# Substitutions in a minibinder against a Rap1a immunity protein domain

The target is a Rap1a immunity protein domain-containing protein from Methylobacteriaceae.

Target sequence: MRRLSALAALLLLAAPPAARAQSVVDGSDAVVGPAASGTILALVGRQFRDPEARIAGLRKGRAGAVCGTVDLRNRMGTHTGPRPFVAYLAENVLGRLPEGPELRSPASPADFKAMQRAQTLYQANCTEG

Starting binder sequence: QFFFEEYGLDEDDPVMRRSVRAVLAGDDAEVDRILRENPDDEELRRFLFRYYYRMFLAQNGLSEEEAEAQ

The two are predicted to dock like this:
Amino acid sequence: MRRLSALAALLLLAAPPAARAQSVVDGSDAVVGPAASGTILALVGRQFRDPEARIAGLRKGRAGAVCGTVDLRNRMGTHTGPRPFVAYLAENVLGRLPEGPELRSPASPADFKAMQRAQTLYQANCTEG
Amino acid sequence: QFFFEEYGLDEDDPVMRRSVRAVLAGDDAEVDRILRENPDDEELRRFLFRYYYRMFLAQNGLSEEEAEAQ
Repeated sequence: MRRLSALAALLLLAAPPAARAQSVVDGSDAVVGPAASGTILALVGRQFRDPEARIAGLRKGRAGAVCGTVDLRNRMGTHTGPRPFVAYLAENVLGRLPEGPELRSPASPADFKAMQRAQTLYQANCTEG
Repeated sequence: QFFFEEYGLDEDDPVMRRSVRAVLAGDDAEVDRILRENPDDEELRRFLFRYYYRMFLAQNGLSEEEAEAQ
């Protein structure tokens, strides 16, 4: 008699809102493809925990690198500007280049080594020079 | 100056001169401006890494050999 299944189908068409997550803001997700961009979004989300992180400039680098920028908010909720990163998707790692404050206030010698490694990999695989 | 020789910097490079002046003055805001203005300058970043690393080691009483062993 009545079709309760039709009402359930309409509820399934109301997909969950995917709007309030980190995003690639310049269309460069098309350059690297949905699998690579999805992995980058997951890495950024796990590493920086900013639901309004802005990713841009995604591209393939040398030696299997994926290169781009990430723009995070400070504790006041203000985006602080794009910062370069290098990622290796097969290894599930992402290294953001440090700015002056991080260089001046590292937690340990290992923290310096990690920052130096990120810079070395970015310069080798993400730049033209 | 001895600073340029110690870090192997080009004295005629205006970015390096400005950067050396900023670190010697303790002008953190100026260092940050120079970095933002020169995002792909590998020599600049190599200099600042070495300078701040040595400052960090000195502040923590570590030699470069002790830190490299970690």

All structures and binding effects described here are computed and, however plausible, have not been measured.

## Helix 4 and its flanking contacts

The binder substitution Phe49Leu comes out far ahead of the starting design in the prediction. On helix 4, Phe49 lies against target Pro98, Leu103, Phe112, Met115, Gln116 and Gln119. Leucine gives up Pro98 and Gln119 but keeps the rest, including the hydrophobic Leu103, Phe112 and Met115. A smaller, branched side chain probably fits this patch more comfortably than a rigid ring. The mutant becomes the current lead.

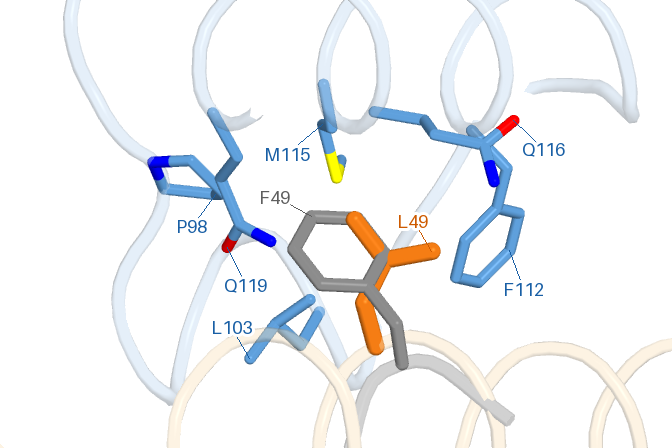
Phe49Leu, with the old side chain in gray, the new one in orange and target residues, including Leu103, Phe112 and Met115, in blue. Each close-up shows one of several predicted models, with close polar atoms joined by dashes; the text goes by what most predictions agree on, which may be fewer bonds.

Asp28Gly + Asp32Asn + Tyr53Ala falls far behind the current lead in the prediction and is dropped. Both aspartates, on helix 3, form salt bridges with target Arg104, while Tyr53 on helix 4 rests against target Phe112. The mutant cannot be placed reliably on the target. Removing the negative charges or the aromatic ring could each be responsible.

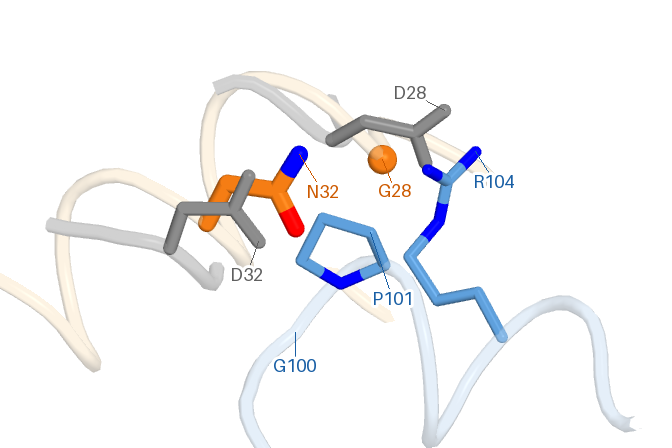
Asp28Gly and Asp32Asn, shown with target Gly100, Pro101 and Arg104.

The prediction also puts Asp40Glu + Phe56His far behind. In the current lead, the loop residue Asp40 only grazes target Tyr122 and Gln123, whereas Phe56 on helix 4 covers target Pro106, Ser108, Pro109 and Phe112. No dependable binding arrangement emerges for the mutant. The more polar histidine may suit this proline-rich surface poorly, though a cost from the longer loop side chain cannot be excluded.

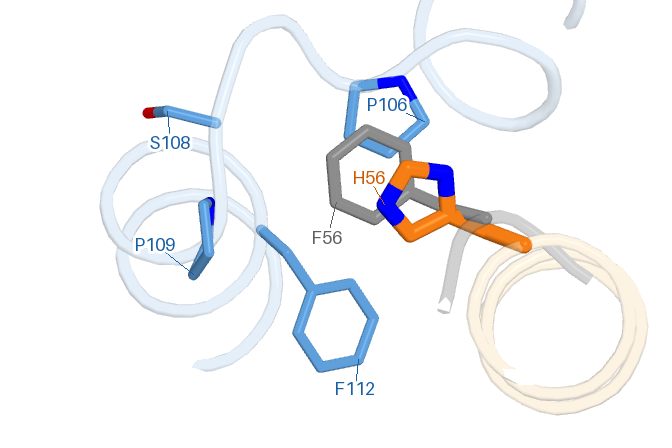
Phe56His, shown with target Pro106, Ser108, Pro109 and Phe112.

Arg46Tyr + Tyr52Pro comes out far behind in the prediction, and its position on the target is uncertain. Arg46 has only a marginal contact with target Gln119, but Tyr52 lies against target Leu103, Arg104 and Phe112. Proline removes that ring and also a backbone hydrogen-bond donor within helix 4. It is the likelier cause, although it is not tested alone.

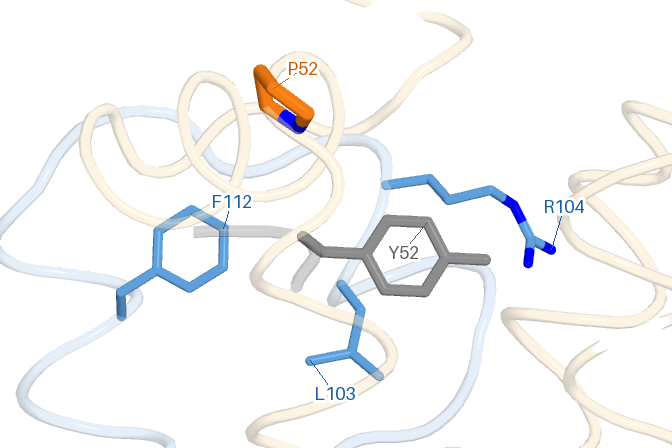
Tyr52Pro, overlaid on the earlier design's pose, with target Leu103, Arg104 and Phe112.

With Leu35Lys + Leu48Ile + Glu68Leu, the binder again lands far behind in the prediction. On helix 3, Lys35 replaces leucine's packing against target Glu99 with a salt bridge and hydrogen-bonds to the backbone of target Pro98, while binder Arg45 loses its own bond to that backbone. Position 48 stays at the fringe of target Leu103. On helix 5, Leu68 forfeits the salt bridge to target Lys113. The new polar contacts apparently fail to offset the losses, and the current lead stands.

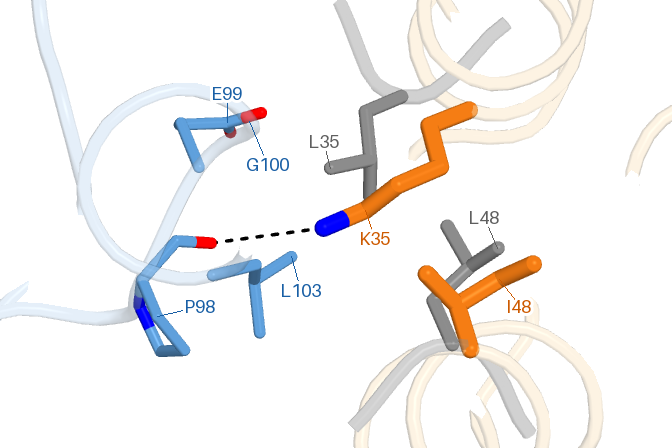
Leu35Lys and Leu48Ile, shown with target Pro98, Glu99 and Leu103.

Asp40Pro + Tyr53Ile trails far behind in the prediction and yields no trustworthy complex. Proline restricts the loop that skirts target Tyr122 and Gln123, and isoleucine takes away the ring that meets target Phe112. Both mutants lacking Tyr53 fare badly, which suggests that the ring is useful, but each carries other substitutions.

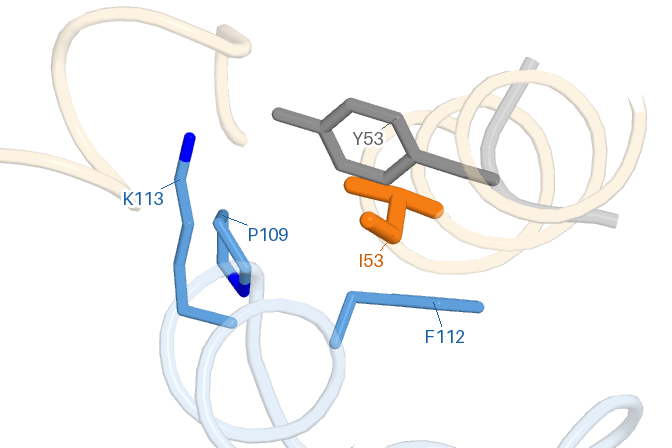
Tyr53Ile, overlaid on the earlier design's pose, with target Pro109, Phe112 and Lys113.

## The edges of the interface

Glu42His comes out behind the current lead in the prediction. Glu42, early in helix 4, contacts target Gln123. Histidine adds packing against target Tyr122 and hydrogen bonds to target Gln119, and binder Glu43 gains a bond to Gln123. Meanwhile, binder Leu35 leaves target Glu99, and the backbone of binder Arg45 loses its bond to Gln119. These mixed changes do not clearly explain the outcome, but they show that new hydrogen bonds need not improve a design.

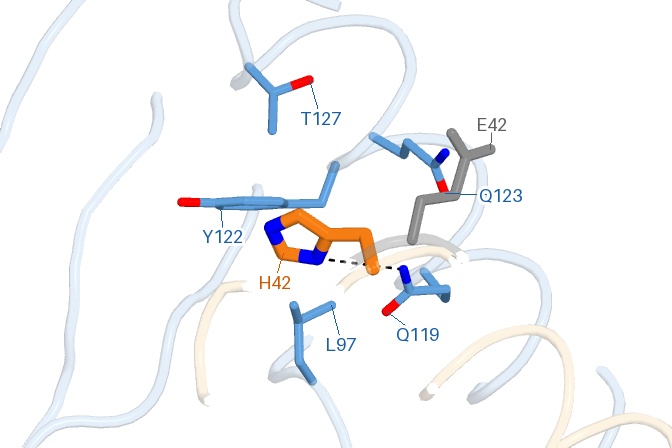
Glu42His, shown with target Leu97, Gln119, Tyr122 and Gln123.

Ala67Leu alone puts the binder far behind in the prediction. Ala67 on helix 5 sits against target Pro109, and with leucine in its place the complex is no longer modelled reliably. The site probably has room for only a small side chain, so added bulk may crowd the proline or disturb the binder's own fold.

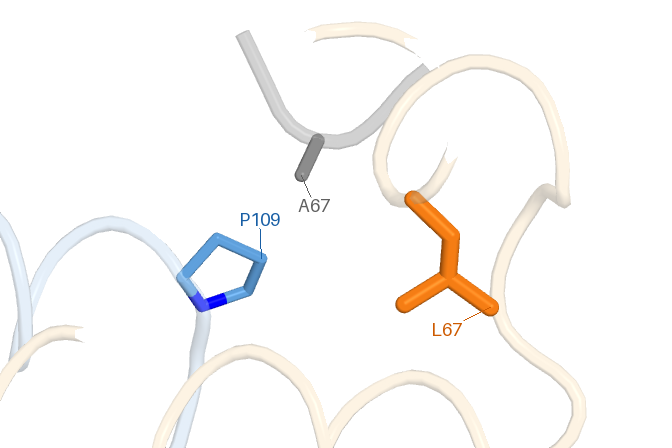
Ala67Leu, overlaid on the earlier design's pose, with target Pro109.

Far behind in the prediction, too, is Arg36Glu + Asp40Gly. From helix 3, Arg36 hydrogen-bonds to the backbone of target Thr80 and forms a salt bridge with target Glu99. Glutamate cannot donate that bond and would be expected to repel Glu99, while glycine may loosen the loop at position 40. The mutant has no well-defined placement. Every mutant that replaces Asp40 does poorly, so the charge reversal cannot be assigned all the blame.

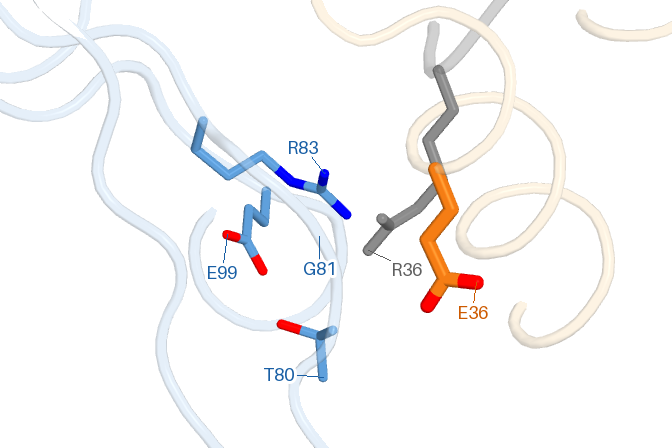
Arg36Glu, shown with target Thr80, Gly81, Arg83 and Glu99.

Glu42Met + Phe56Tyr comes out ahead in the prediction and becomes the current lead. Where glutamate meets only target Gln123, methionine also reaches target Leu97, Gln119 and Tyr122, a surface that plausibly suits a flexible, nonpolar chain. Tyr56 keeps phenylalanine's partners, target Pro106, Ser108, Pro109 and Phe112. Elsewhere, binder Arg45 gains a salt bridge with target Glu99 but stops packing against Gln119, and binder Tyr52 leaves Phe112. The broader contact points toward Met42, although the gain belongs to the pair.

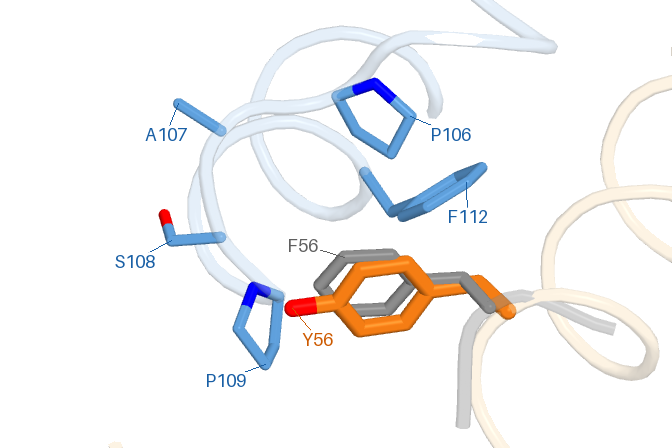
Phe56Tyr, shown with target Pro106, Ser108, Pro109 and Phe112.

Arg46Met + Tyr56Trp comes out about level with the current lead in the prediction and is not carried forward. Met46 settles against target Gln119 and Gln123, which arginine only brushes, and Trp56 meets the same target residues as tyrosine. Binder Arg45 picks up target Pro84, but binder Arg36 loses its salt bridge to target Glu99, and binder Gln70 leaves target Pro109. The gains and losses may simply cancel.

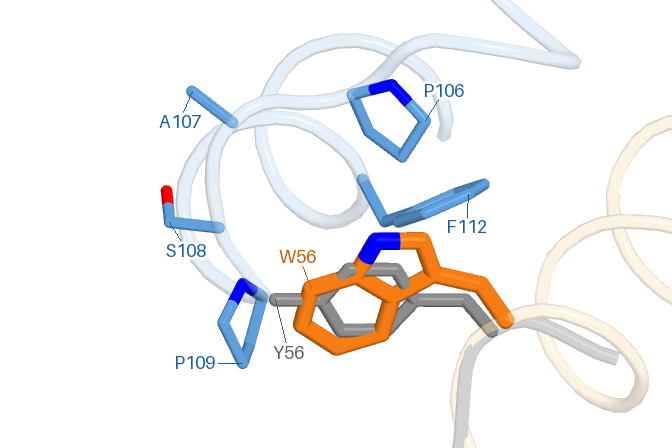
Tyr56Trp, shown with target Pro106, Ser108, Pro109 and Phe112.

## The hydrophobic centre and its surroundings

Leu49Asn falls behind in the prediction. Asparagine still contacts target Leu103, Phe112 and Gln116 but loses Met115. On helix 3, binder Leu35 and Arg36 let go of target Glu99, and Arg36 also loses its bond to target Thr80. An amide is close to leucine in size but costly to bury without hydrogen-bond partners. Together with the phenylalanine comparison, this suggests that position 49 needs both moderate size and hydrophobicity, and Leu49 stays.

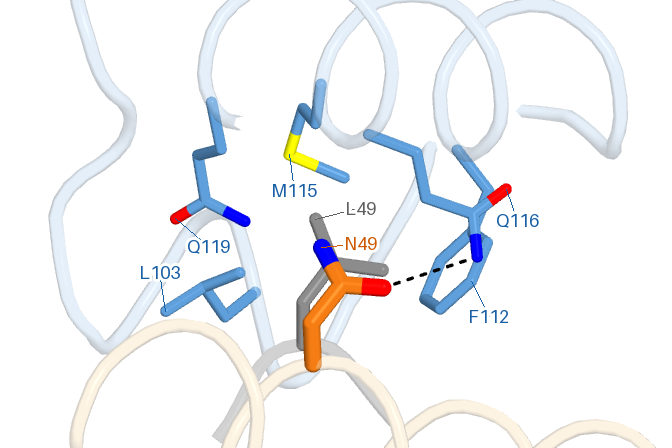
Leu49Asn, shown with target Leu103, Phe112, Met115 and Gln116.

The prediction places Met42Gln + Tyr52Ile + Glu68Lys far behind. In the current lead, Met42 spans the target patch around Tyr122, Tyr52 meets target Leu103 and Arg104, and the backbone of Glu68 bonds to target Lys113. The mutant sits differently, with none of the new residues holding a consistent contact, and the salt bridges from binder Asp32 and Arg36 disappear. A more polar residue at 42, a missing ring at 52 and a positive charge near Lys113 could all contribute.

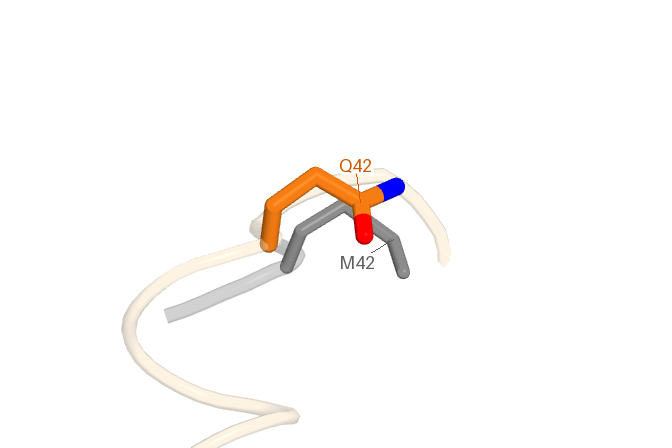
Met42Gln, with the old binder overlaid on the new pose and no target residue near enough to draw.

Tyr56Trp + Glu68Asp + Gln70Met moves ahead in the prediction and takes over as the current lead. Trp56 leaves target Phe112 but stays against Pro106, Ser108 and Pro109 and adds a hydrogen bond to the Pro106 backbone, presumably through its indole NH. Asp68 forms a salt bridge with target Lys113 in place of Glu68's backbone hydrogen bond. Met70, at the C-terminus, retains glutamine's contact with Pro109 using a less polar side chain. Binder Arg45 and Leu48 also pack more fully against the target. This comparison cannot divide the credit among the substitutions.

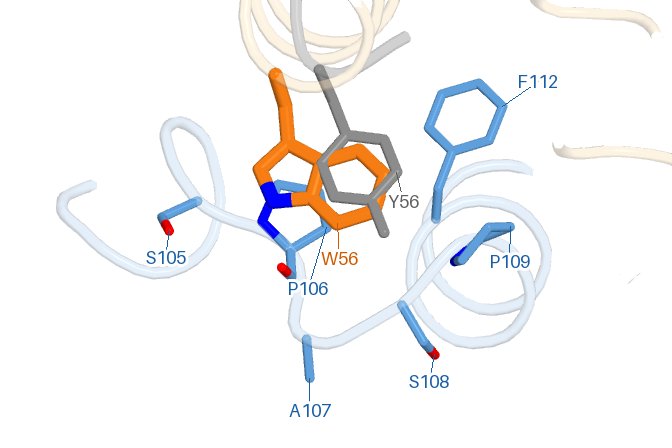
Tyr56Trp, shown with target Ser105, Pro106, Ser108, Pro109 and Phe112.

Met42Arg comes out far behind in the prediction. Methionine now lies against target Leu97, Gln119, Tyr122, Gln123 and Thr127, whereas arginine makes no lasting contact. The binder is repositioned, separating its Asp40 from Tyr122 and its Leu35 from target Glu99. This uncharged patch seems unable to accommodate a bulky, positively charged group.

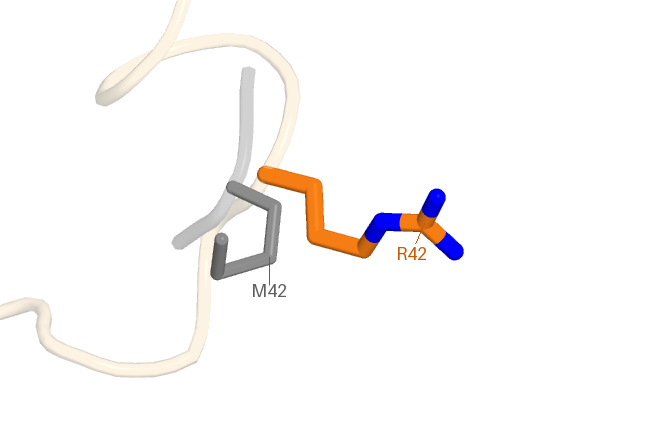
Met42Arg, with the old binder overlaid on the new pose and no target residue within drawing range.

Restoring the starting residue with Trp56Phe leaves the binder behind the current lead in the prediction. Phenylalanine keeps target Pro106, Ser108 and Pro109 and regains Phe112, but it cannot hydrogen-bond to the Pro106 backbone. This single substitution supports tryptophan over phenylalanine, plausibly because of that bond. It does not establish an advantage over tyrosine, since the earlier Trp56 mutant, which lacked the bond, came out level.

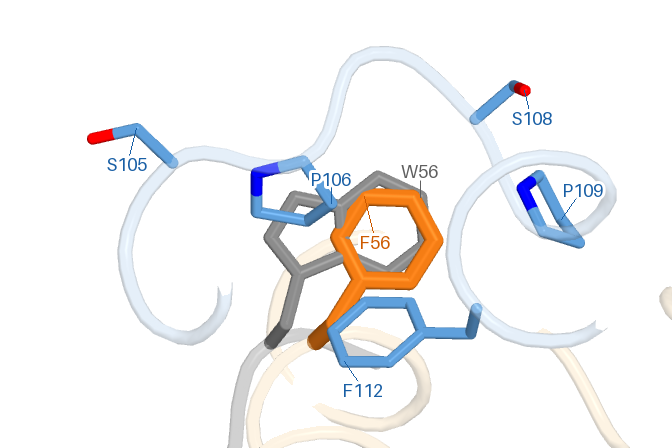
Trp56Phe, shown with target Pro106, Ser108, Pro109 and Phe112.

Leu48Asn finishes roughly even in the prediction, and the current lead keeps leucine. Either side chain contacts target Leu103 from helix 4. Binder Arg45 loses its bond to the backbone of target Pro98, while binder Asp32 gains one to the backbone of target Gly100 and binder Asp40 reaches target Thr127. The same exchange is harmful at position 49, so position 48 is probably more peripheral.

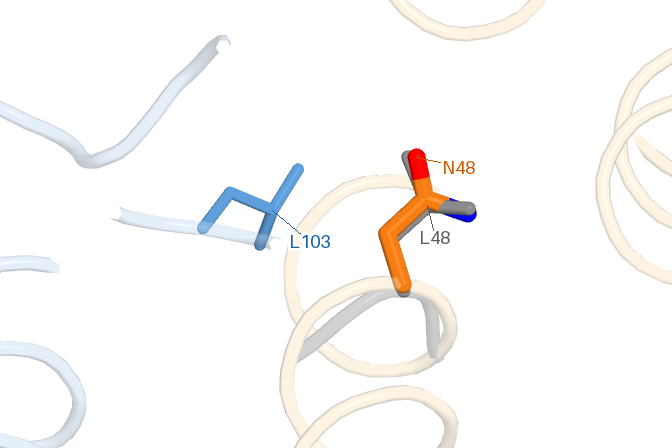
Leu48Asn, shown with target Leu103.

Met42Leu comes out behind in the prediction and is not kept. Leucine retains target Tyr122, Gln123 and Thr127 but misses Leu97 and Gln119. Binder Asp40 and Arg45 also lose some packing, despite small gains by binder Tyr52 and Trp56. Hydrophobicity alone seems insufficient here, and methionine's longer, unbranched chain probably lets it span the patch.

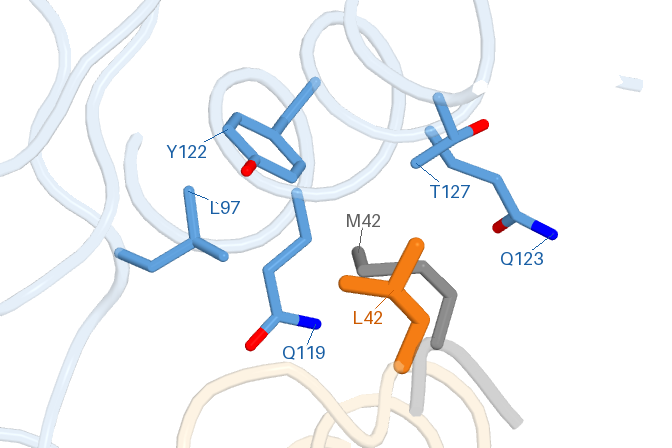
Met42Leu, shown with target Leu97, Gln119, Tyr122, Gln123 and Thr127.

## The interface as a whole

The best design overall carries Glu42Met + Phe49Leu + Phe56Trp + Glu68Asp + Gln70Met. It comes out far ahead of the starting design in the prediction, and its interface is modelled with confidence.

Final binder sequence: QFFFEEYGLDEDDPVMRRSVRAVLAGDDAEVDRILRENPDDMELRRFLLRYYYRMWLAQNGLSEEEADAM

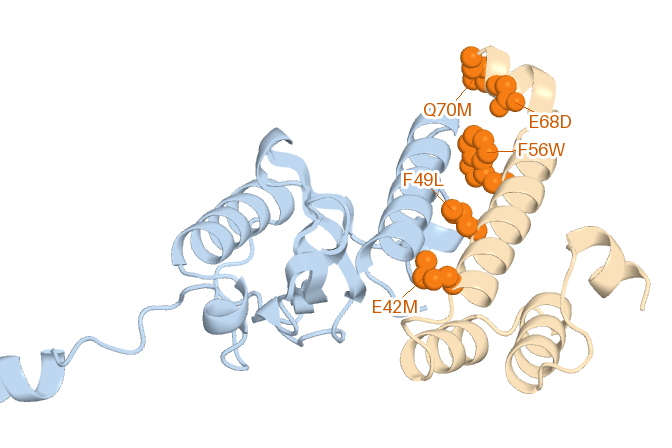
The final complex, with the target in pale blue, the binder in pale orange and side chains that differ from the start as orange spheres.

For this target, the predictions favor a helix presenting nonpolar side chains of closely matched shape. Single substitutions give the firmest support. Binder position 49 prefers leucine to phenylalanine or asparagine against target Leu103, Phe112 and Met115. Position 42 prefers methionine to leucine or arginine across target Leu97, Gln119 and Tyr122. At position 56, tryptophan outperforms phenylalanine, covering target Pro106 and Pro109 while bonding to the backbone. Position 67 is best kept small beside Pro109, whereas position 48 tolerates a polar residue.

Around this centre, the predictions favor complementary charges, although the evidence comes from modelled contacts and combined substitutions. Binder Asp28 and Asp32 pair with target Arg104, binder Arg36 and Arg45 with target Glu99, and binder Asp68 with target Lys113. The same kind of evidence argues for keeping the binder's Tyr52 and Tyr53 rings and its Asp40, which bonds to target Tyr122 in the final design.

The changes to avoid, according to the predictions, are removing or reversing those charges, placing proline within helix 4, enlarging Ala67, and introducing strongly polar side chains at positions 42 and 49.